Reading a nanobody interface on a Caulobacter outer membrane protein, one mutation at a time

Our target is an outer membrane protein from Caulobacter, and the sequence shown may be just one domain of it. The binder is a nanobody of 118 residues, numbered sequentially along the chain rather than by an antibody scheme.

Target sequence: MRPALLAAVLAITPSTLLAQTAEPTAPTLTVIGNGRVEAPADFAWLSFNLRGEGATSPDAVTALSANRGKLEASLAALAGKPALDVRSGTLSIREVRPKACVTNYAAPNLSTGECAVIGSVAVVGFQVKVTPAKRVGDVASLAAQLGAADVNVNNGGLAEDAALEDRAMREAITDAKRQAQVIAEASGGKLGSIVRIQDSQANAINSFAPPPPLPAPPVQNEWALSAVRLAAPLAMTPPPIVRTARVSVTYSLLP

Starting design: QVQLQESGGGLVQPGGSLRLSCAASGSTSIPSFMGWYRQVPGKERELVATITISGDTPFADSARGRFTISRGNAKNTVYLQMNNLKPEDTAVYYCWSAEGLDIYDLTWGQGTQVTVSS

Computed backbone of the complex, before any changes:
């Protein structure tokens, strides 16, 4: 005897309203590992200015070209033939007037009288990559002897810089593990597996060793360094290249 | 401090020649530029000639084709060779020197009188 099959809708519903239930997270620890490695520089950078002075601007450029030619010839003649990558900057040509005429805007007759142009100066900057780095002092000294101004020895670098960075990273990870093992043991637990690694790379840091004490020339150096008349070059040892790495590592902590 | 001493001035007939000298002394450095100004009475000083200290640059003859500037062997002396002198060249001639890197201070000599008159 009938009646009526109502189709039971299979209400497969979740058994409960979904409140966001947070499971307690497994214990973890986070450490920051640091790595620091050094290597001798393979090359160094050198910068300086050459000047040409003349009664006229064409004469100043001619003098600058002559001074550049002398420098290039002398660099080519250096014993041991360091590898030089020479780059030049902007040429600047400037007319020279008496001090009173450059600091006073109200001097309209700049080509005649007491404010006439008394000469011209042409300047060009150079950057030189010197390989091997230990030769940078010899190149700097020669540049200074030949009339270069504002001679600066700049930071060097490595031909295989990525290898030094890799070593710094390996040291950072090793340091993080060492720290994490100490913390886990001191807490009465055991160090588990790595849960997360985050790389926090720091830029390279150059360490300068002070130059050795030398018999200094009489030191009135602000104007003496702009002169070509240095008695002897300072002996220089290029500083080592320093690479650092910093890593944040999260480990599971086991009972 | 640089001190400048001029010599070689005097009285000369039109068409004559004079050679002015200027010796620099008393400085710890050699001036970047040296040269000559002249001052005609009642007029402003005017630039006559300039020469560089390097000695490796070509000399500029800034005088009207009649004057030539040069340096002595030691570069602490400059000369002004004045040829075919005319009455309008009558003036006090001052040696000057300029030192500096970006801004140049001029030092002046005492001057030497040149008179061109028959």
């Amino acid at each position: 005897m009938r009646p009526a099959l109502l189709a039971a809708v299979l209400a497969i519903t979740p058994s409960t309203l979904l409140a966001q239930t947070a499971e307690p997270t497994a214990p973890t620890l986070t450490v920051i590992g640091n790595g620091r490695v050094e290597a001798p520089a393979d090359f160094a950078w050198l910068s300086f200015n050459l000047r040409g002075e003349g009664a006229t601007s064409p004469d100043a450029v001619t003098a600058l070209s002559a001074n550049r030619g002398k420098l290039e010839a002398s660099l080519a003649a250096l014993a041991g033939k360091p590898a030089l990558d020479v780059r030049s900057g902007t040429l600047s040509i400037r007319e020279v007037r008496p001090k009173a005429c450059v600091t006073n805007y109200a001097a309209p007759n700049l080509s005649t009288g007491e404010c006439a142009v008394i000469g011209s100066v042409a300047v060009v900057g150079f950057q030189v990559k010197v390989t091997p780095a230990k030769r940078v002092g010899d190149v700097a000294s020669l540049a200074a002897q030949l009339g270069a101004a504002d001679v600066n020895v700049n930071n060097g670098g490595l031909a295989e810089d990525a290898a030094l960075e890799d070593r710094a990273m390996r040291e950072a990870i090793t340091d993080a593990k060492r720290q994490a093992q100490v913390i886990a043991e001191a807490s009465g637990g055991k160090l588990g597996s790595i849960v997360r690694i985050q790389d926090s790379q720091a830029n390279a840091i150059n360490s300068f060793a002070p130059p050795p004490p030398l018999p200094a020339p009489p030191v009135q150096n602000e104007w003496a360094l702009s002169a070509v008349r240095l008695a002897a070059p300072l002996a220089m040892t290029p500083p080592p290249i320093v690479r650092t790495a910093r890593v944040s590592v999260t480990y599971s902590l086991l009972p | 401090q640089v001190q400048l001493q001029e010599s070689g001035g005097g009285l000369v007939q039109p068409g004559g020649s004079l050679r002015l000298s200027c010796a620099a002394s008393g400085s710890t450095s050699i001036p970047s530029f040296m040269g000559w100004y002249r001052q005609v009475p009642g007029k402003e000083r005017e630039l006559v000639a300039t020469i560089t200290i390097s000695g490796d640059t070509p000399f500029a003859d800034s005088a009207r084709g009649r004057f030539t500037i040069s340096r002595g062997n030691a570069k602490n002396t400059v000369y002004l060779q004045m040829n075919n002198l005319k009455p309008e060249d009558t003036a006090v001639y001052y040696c000057w020197s300029a030192e500096g890197l970006d801004i140049y201070d001029l030092t002046w000599g005492q001057g030497t009188q040149v008179t061109v008159s028959s």

All the structures and binding effects discussed here are computed predictions; none has been measured.

Let's see how the starting design sits. In the model, all three binding loops and part of the framework face the target. In CDR1, F33 lies against target residues E53, V96, G119 and V121. In CDR2, T50 touches A55 and I118, and its side chain hydrogen-bonds to the backbone of I118. Its neighbour T52 rests on E53 and G54, while D56 forms a salt bridge with K70. CDR3 brings W96 to I118, L101 to R51, I103 to K99, Y104 to V96 and L106 to P98, and D105 forms a salt bridge with K99. From the framework, Y37 and R45 meet E114, and L47 meets A116. So the surface is mixed: nonpolar patches with charges close by. Each design below is compared with the baseline, meaning the best design so far.

1. The first design carries Y104W, in CDR3. Predicted affinity falls, and the baseline stays as it was. In the baseline, Y104 packs against the target's V96, and its backbone pairs with the backbone of K99. With tryptophan there, the model doesn't settle on a pose we can trust, so the new contacts are unknown. Tryptophan is aromatic like tyrosine but larger, and the likely problem is its extra bulk.

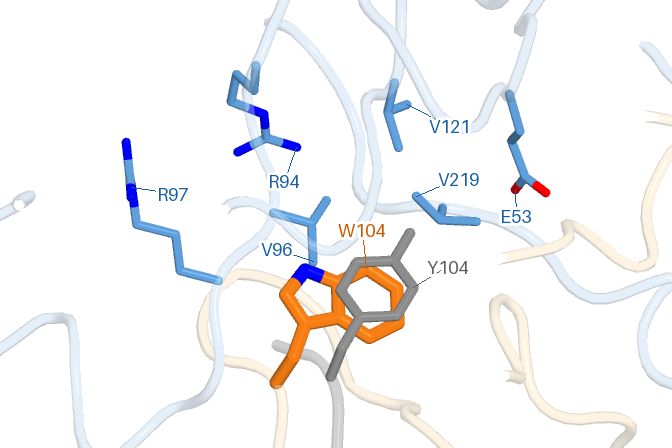
Close-up of Y104W with target residues E53, R94, V96, R97, V121 and V219; the old side chain is gray, the new one orange and the target's residues blue. Only one of the repeated predictions is pictured each time, with dashes for its possible hydrogen bonds; the description keeps to bonds found in a majority of the models.

2. Next comes F33G, in CDR1. The modelled interaction gets much weaker, so F33 stays. This phenylalanine covers a good deal of ground in the baseline, touching E53, V96, G119 and V121 on the target. Glycine has no side chain to replace any of that, and no reliable pose comes out of the model. Losing a large nonpolar surface is the probable reason.

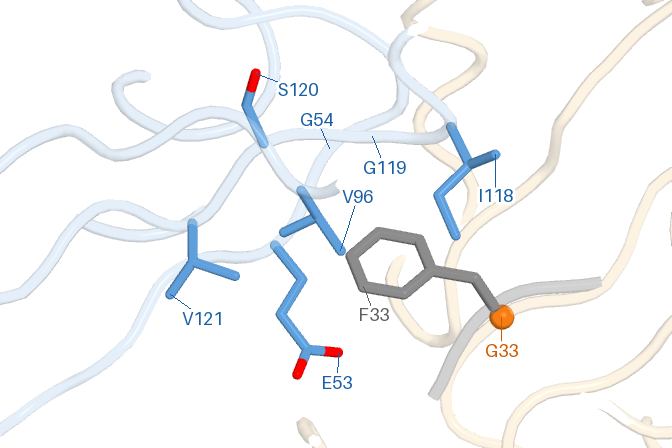
Close-up of F33G, laid onto the earlier design's pose, with target residues E53, G54, V96, I118, G119, S120 and V121.

3. This design combines S32Y in CDR1 with I103N in CDR3. Predicted affinity drops sharply, and neither mutation is kept. In the baseline, S32 only grazes the target's E53, while I103 packs against K99. The variant's pose is too uncertain to show what replaces those contacts. Tyrosine adds bulk at one site and asparagine swaps a greasy side chain for a polar one at the other. Either could do the harm, and this design can't separate them.

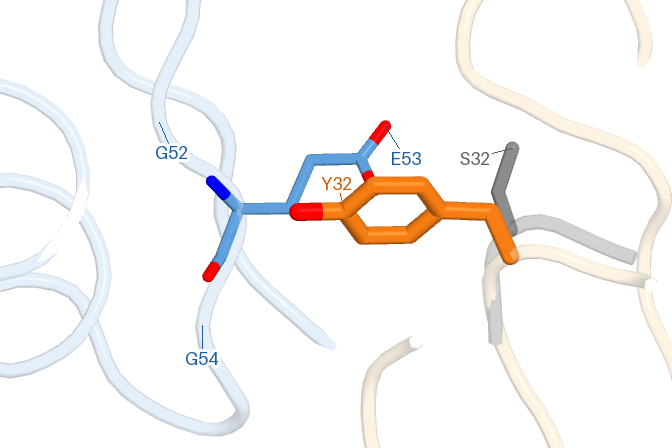
Close-up of S32Y, laid onto the earlier design's pose, with target residues G52, E53 and G54.

4. Here we have F33Q+T52Y, one mutation in CDR1 and one in CDR2. The modelled interaction again becomes much weaker, and the baseline holds. F33 supplies the broad nonpolar contact we've already met, and T52 sits on the target's E53 and G54. Glutamine is polar and not aromatic, so it probably makes a poor stand-in for phenylalanine, but the larger tyrosine at 52 may share the blame. The model offers no dependable picture of either new side chain.

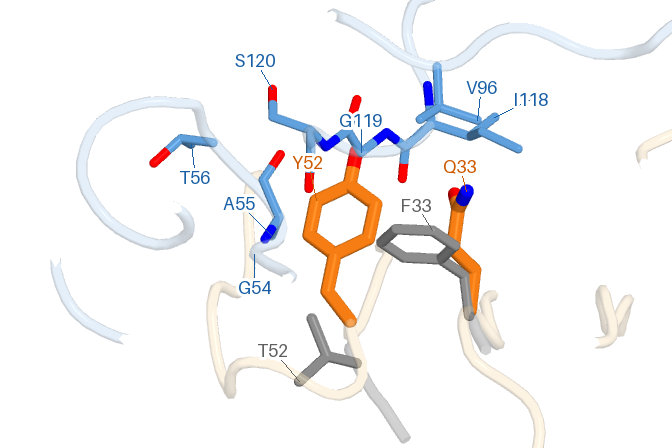
Close-up of F33Q+T52Y, laid onto the earlier design's pose, with target residues G54, A55, T56, V96, I118, G119 and S120.

5. Now position 52 changes alone, with T52N. Predicted affinity falls, though less severely than in the previous design, and threonine remains. T52 packs on the target's E53 and G54. Asparagine is not much bigger, but it is more polar and lacks threonine's methyl group, which may cost some of that packing. That's a tentative reading: the pose is unreliable, and the old contacts alone don't fully explain the loss.

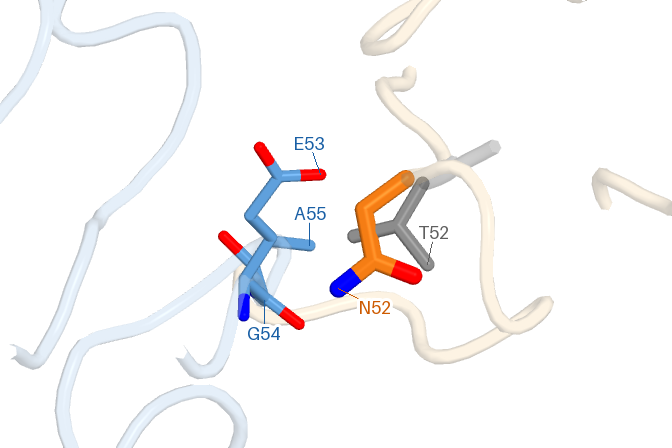
Close-up of T52N, laid onto the earlier design's pose, with target residues E53, G54 and A55.

6. The next design pairs T52R in CDR2 with L101K in CDR3. The modelled interaction gets weaker, and both mutations are dropped. At 52, arginine arrives beside the target's E53, an opposite charge. At 101, the leucine it starts from packs on R51 and hydrogen-bonds through its backbone to R94. Lysine there brings a positive charge towards two arginines, so repulsion is a plausible cost. Still, the pose isn't resolved with confidence, and the two effects stay entangled.

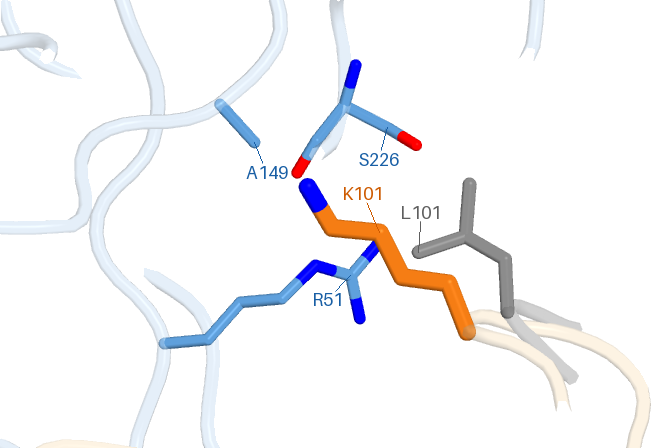
Close-up of L101K, laid onto the earlier design's pose, with target residues R51, A149 and S226.

7. This one is D56S, in CDR2. Predicted affinity rises, and D56S joins the baseline. D56 had a salt bridge with the target's K70, and the new S56 makes only light contact with A55 and D59. Meanwhile the whole pose shifts: P58 now packs on A55, but L47 loses A116 and D105 loses its salt bridge with K99. On paper that's more lost than gained, so the contact list doesn't account for the improvement. One possibility is that uncharged serine sits more easily near the target's acidic D59 than aspartate would.

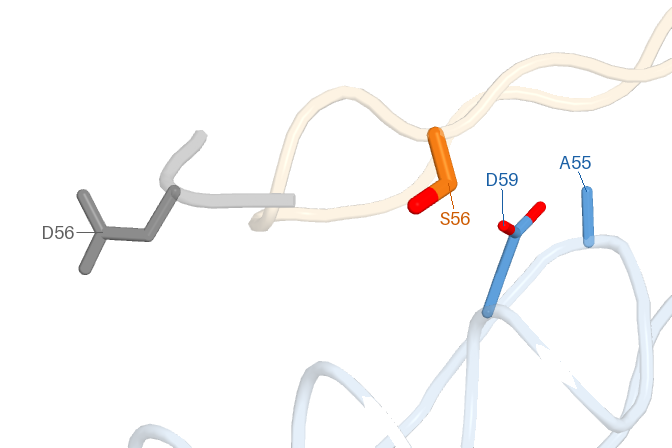
Close-up of D56S, with the old binder laid onto the new pose, and target residues A55 and D59.

8. With S56 in place, the next design adds A98T, in CDR3. The modelled interaction gets much weaker, so alanine is retained. A98 does little in the baseline beyond brushing the target's I118. Threonine is larger and brings a hydroxyl group, and there may be no room for it so close to that isoleucine. The pose is too uncertain to confirm this.

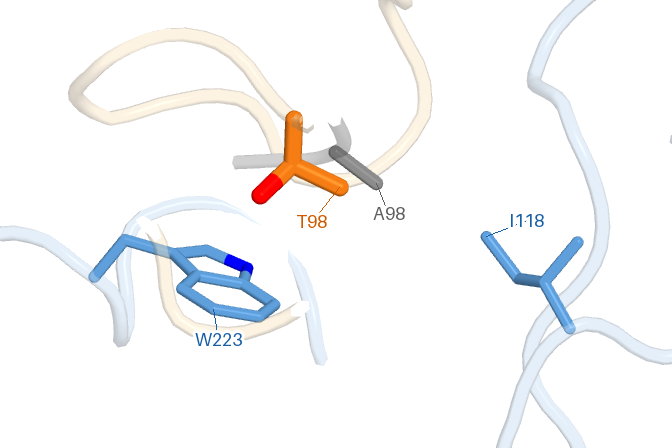
Close-up of A98T with target residues I118 and W223.

9. We move along CDR3 to L106S. Predicted affinity falls steeply, and the mutation is not carried forward. L106 packs on the target's P98, one nonpolar side chain against another. Serine is smaller and polar, so it probably can't replace that contact. Once more the model gives no firm placement for the variant.

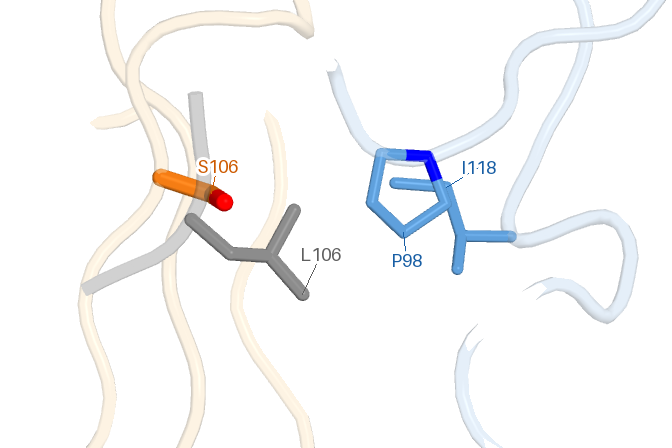
Close-up of L106S, laid onto the earlier design's pose, with target residues P98 and I118.

10. This design joins S54N in CDR2 with A98P in CDR3. The modelled interaction is far weaker, and the baseline is unchanged. Both starting residues touch the target only lightly, S54 at E53 and A98 at I118. Proline restricts the backbone, which could disturb the CDR3 loop, but asparagine's added size at 54 may matter too. Without a trustworthy pose, we can't divide the loss between them.

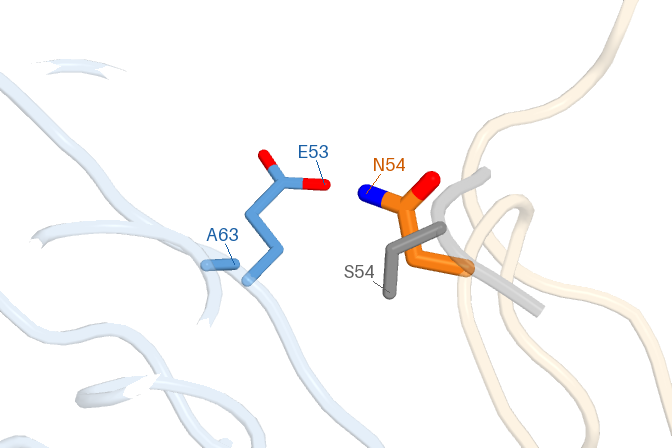
Close-up of S54N with target residues E53 and A63.

11. Back at position 106, the mutation is L106P. Predicted affinity again falls a long way, and leucine stays. The baseline contact is the one with the target's P98. Proline is nonpolar, so polarity isn't the issue this time. It is, however, shorter than leucine and more rigid, and either feature could spoil the fit. The modelled pose is not clear enough to say which.

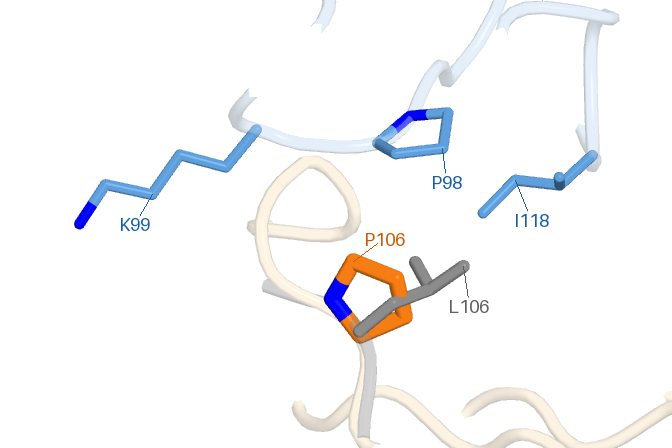
Close-up of L106P, laid onto the earlier design's pose, with target residues P98, K99 and I118.

12. The following design has S27G in CDR1 and L106K in CDR3. The modelled interaction becomes much weaker, and neither mutation is adopted. S27 has no lasting contact with the target, whereas L106 packs on P98. Suspicion therefore falls on lysine, whose charge suits a nonpolar contact poorly. That remains an inference, since the mutations came together and the resulting pose is unreliable.

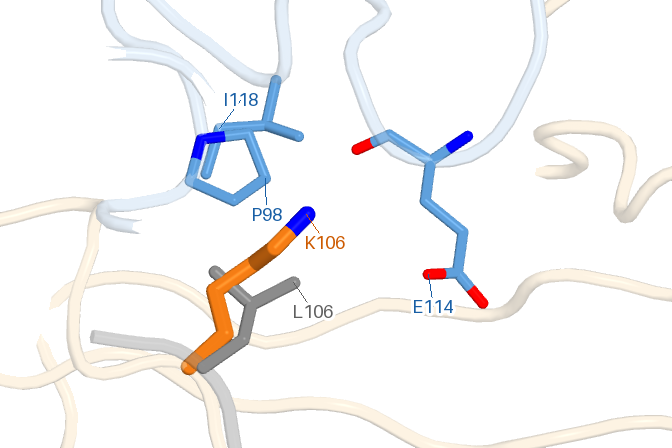
Close-up of L106K, laid onto the earlier design's pose, with target residues P98, E114 and I118.

13. Here I30M in CDR1 accompanies L106V in CDR3. Predicted affinity falls, and the baseline keeps both original residues. This time we can see the contacts. I30 merely skims the target's W223, while M30 packs on it properly, and V106 still packs on P98 as leucine did. Nothing in that list explains a weaker result. Valine is smaller than leucine and may fill the site less well, but the design doesn't isolate it.

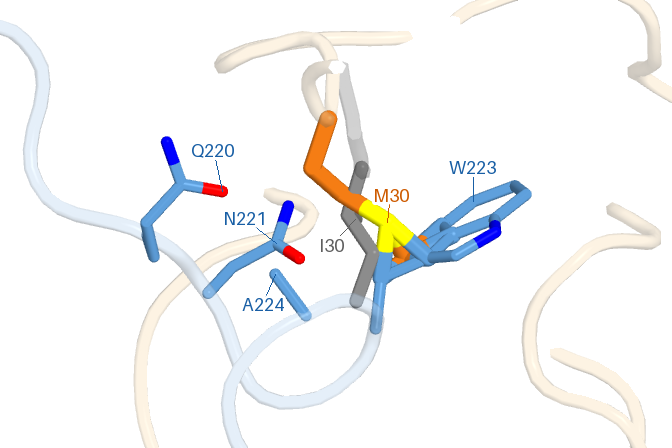
Close-up of I30M, with the old binder laid onto the new pose, and target residues Q220, N221, W223 and A224.

14. Next is I103L, in CDR3. The modelled interaction gets stronger, and L103 joins S56 in the baseline. Both the old isoleucine and the new leucine pack on the target's K99, so the local contact is much the same. The pose around it moves. L47 and T50 now pack on I118, and D105 has its salt bridge with K99 again. In exchange, F33 loses V96 and V121, and T52 loses E53. The two side chains are equally greasy but differently branched, so a change of shape may be what allows the shift.

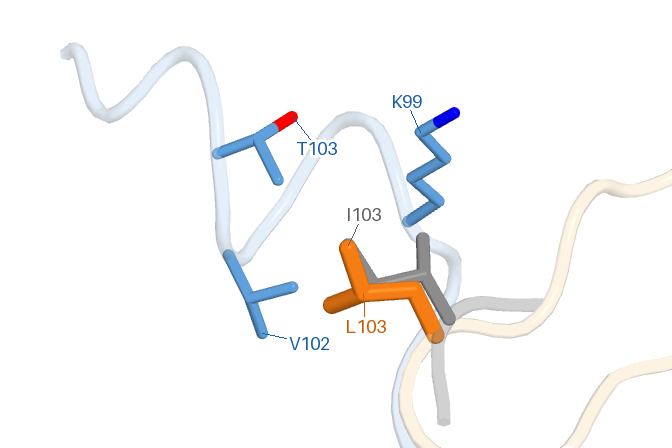
Close-up of I103L with target residues K99, V102 and T103.

15. This design carries T50W, in CDR2. Predicted affinity falls sharply, and threonine stays. T50 does two jobs in the baseline: it packs on the target's A55 and I118, and its side chain hydrogen-bonds to the backbone of I118. Tryptophan is far larger, and probably too big for a spot where a small residue already sits close. No confident pose is available to show where it would go.

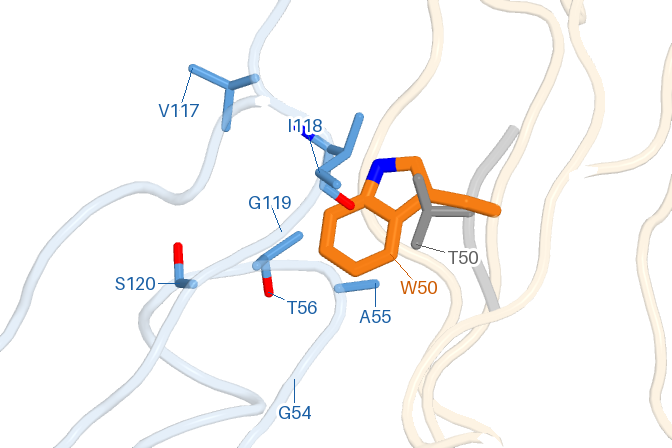
Close-up of T50W, laid onto the earlier design's pose, with target residues G54, A55, T56, V117, I118, G119 and S120.

16. Now P58K in CDR2 comes together with Y104D in CDR3. The modelled interaction gets stronger, and both mutations enter the baseline. P58 had only a passing touch with the target's T56. K58 packs on A55, and its side chain hydrogen-bonds to the backbone of V117. Y104 had hydrogen bonds to R51 and E53 and packed on V96 and V121. D104 gives those up, keeps the backbone pairing with K99 and packs on K99 as well, where its negative charge should be welcome. The pose shifts too: F33 regains V96, E46 reaches G113, and S56 bonds to the backbone of A55, while S54 loses its bond to E53 and L101 loses R51 and R94. The credit belongs to the pair.

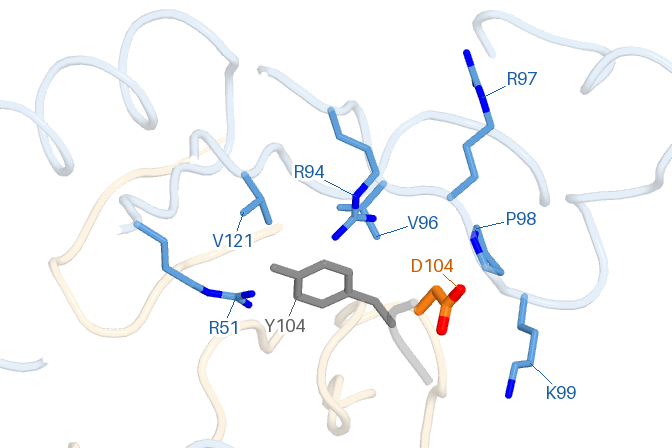
Close-up of Y104D with target residues R51, R94, V96, R97, P98, K99 and V121.

17. The last design has T28Y, in CDR1. Predicted affinity is essentially unchanged, and the baseline keeps threonine. Neither T28 nor Y28 makes a steady contact with the target, which fits the flat result: the larger aromatic ring seems to find nothing to hold.

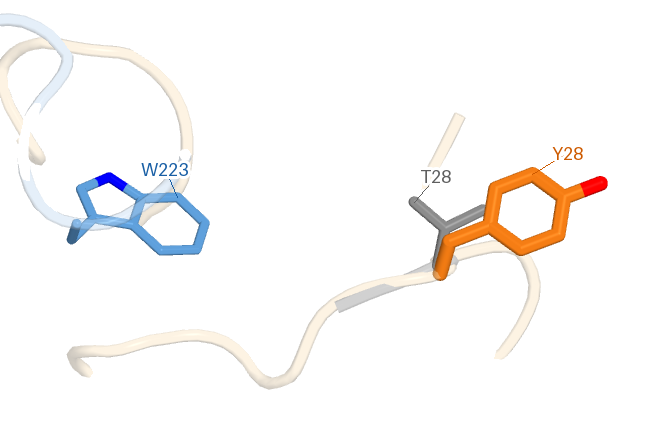
Close-up of T28Y with target residue W223.

The best design is therefore the starting nanobody with D56S+P58K+I103L+Y104D. Its predicted affinity is far above the start's, though the model is only moderately confident in the interface.

Final design: QVQLQESGGGLVQPGGSLRLSCAASGSTSIPSFMGWYRQVPGKERELVATITISGSTKFADSARGRFTISRGNAKNTVYLQMNNLKPEDTAVYYCWSAEGLDLDDLTWGQGTQVTVSS

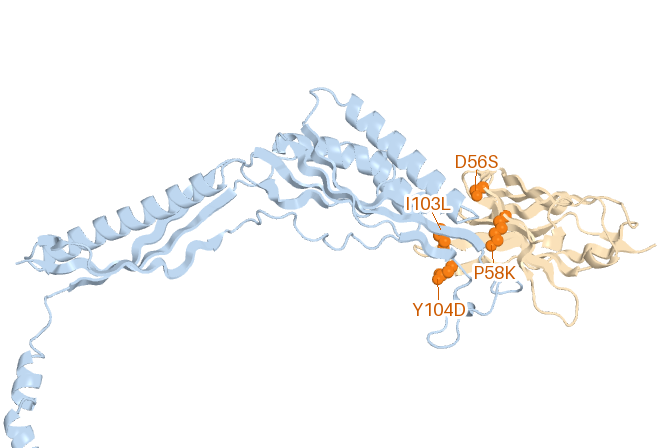
The whole final complex, with the target pale blue, the binder pale orange and the side chains that differ from the start shown as orange spheres.

So what does this target want from a binder? The predictions favor a large aromatic side chain at 33, set against the target's E53, V96 and G119; glycine there is heavily penalized, and glutamine fares badly in company with T52Y. They favor small residues where CDR2 runs close to the target. Threonine at 50 fits beside A55 and I118, and tryptophan does not. Threonine at 52 beats asparagine, while arginine and tyrosine appear only in losing pairs. Serine does better than aspartate at 56, near D59.

In CDR3, position 106 wants leucine against P98. Serine and proline both lose heavily, lysine does so alongside S27G, and valine's milder loss is shared with I30M. Alanine at 98 should stay small, since even threonine costs a great deal. Leucine is preferred to isoleucine at 103. At 104, avoid tryptophan; aspartate beside K99 looks promising, as does lysine at 58 reaching V117, but those two were only seen together. Be wary of positive charge at 101, near R51 and R94, though that evidence also comes from a pair.

One loose end is the binder's E44, which lies close to the target's E114, like charge near like. No design here changes it, so whether relieving it would help remains an open question.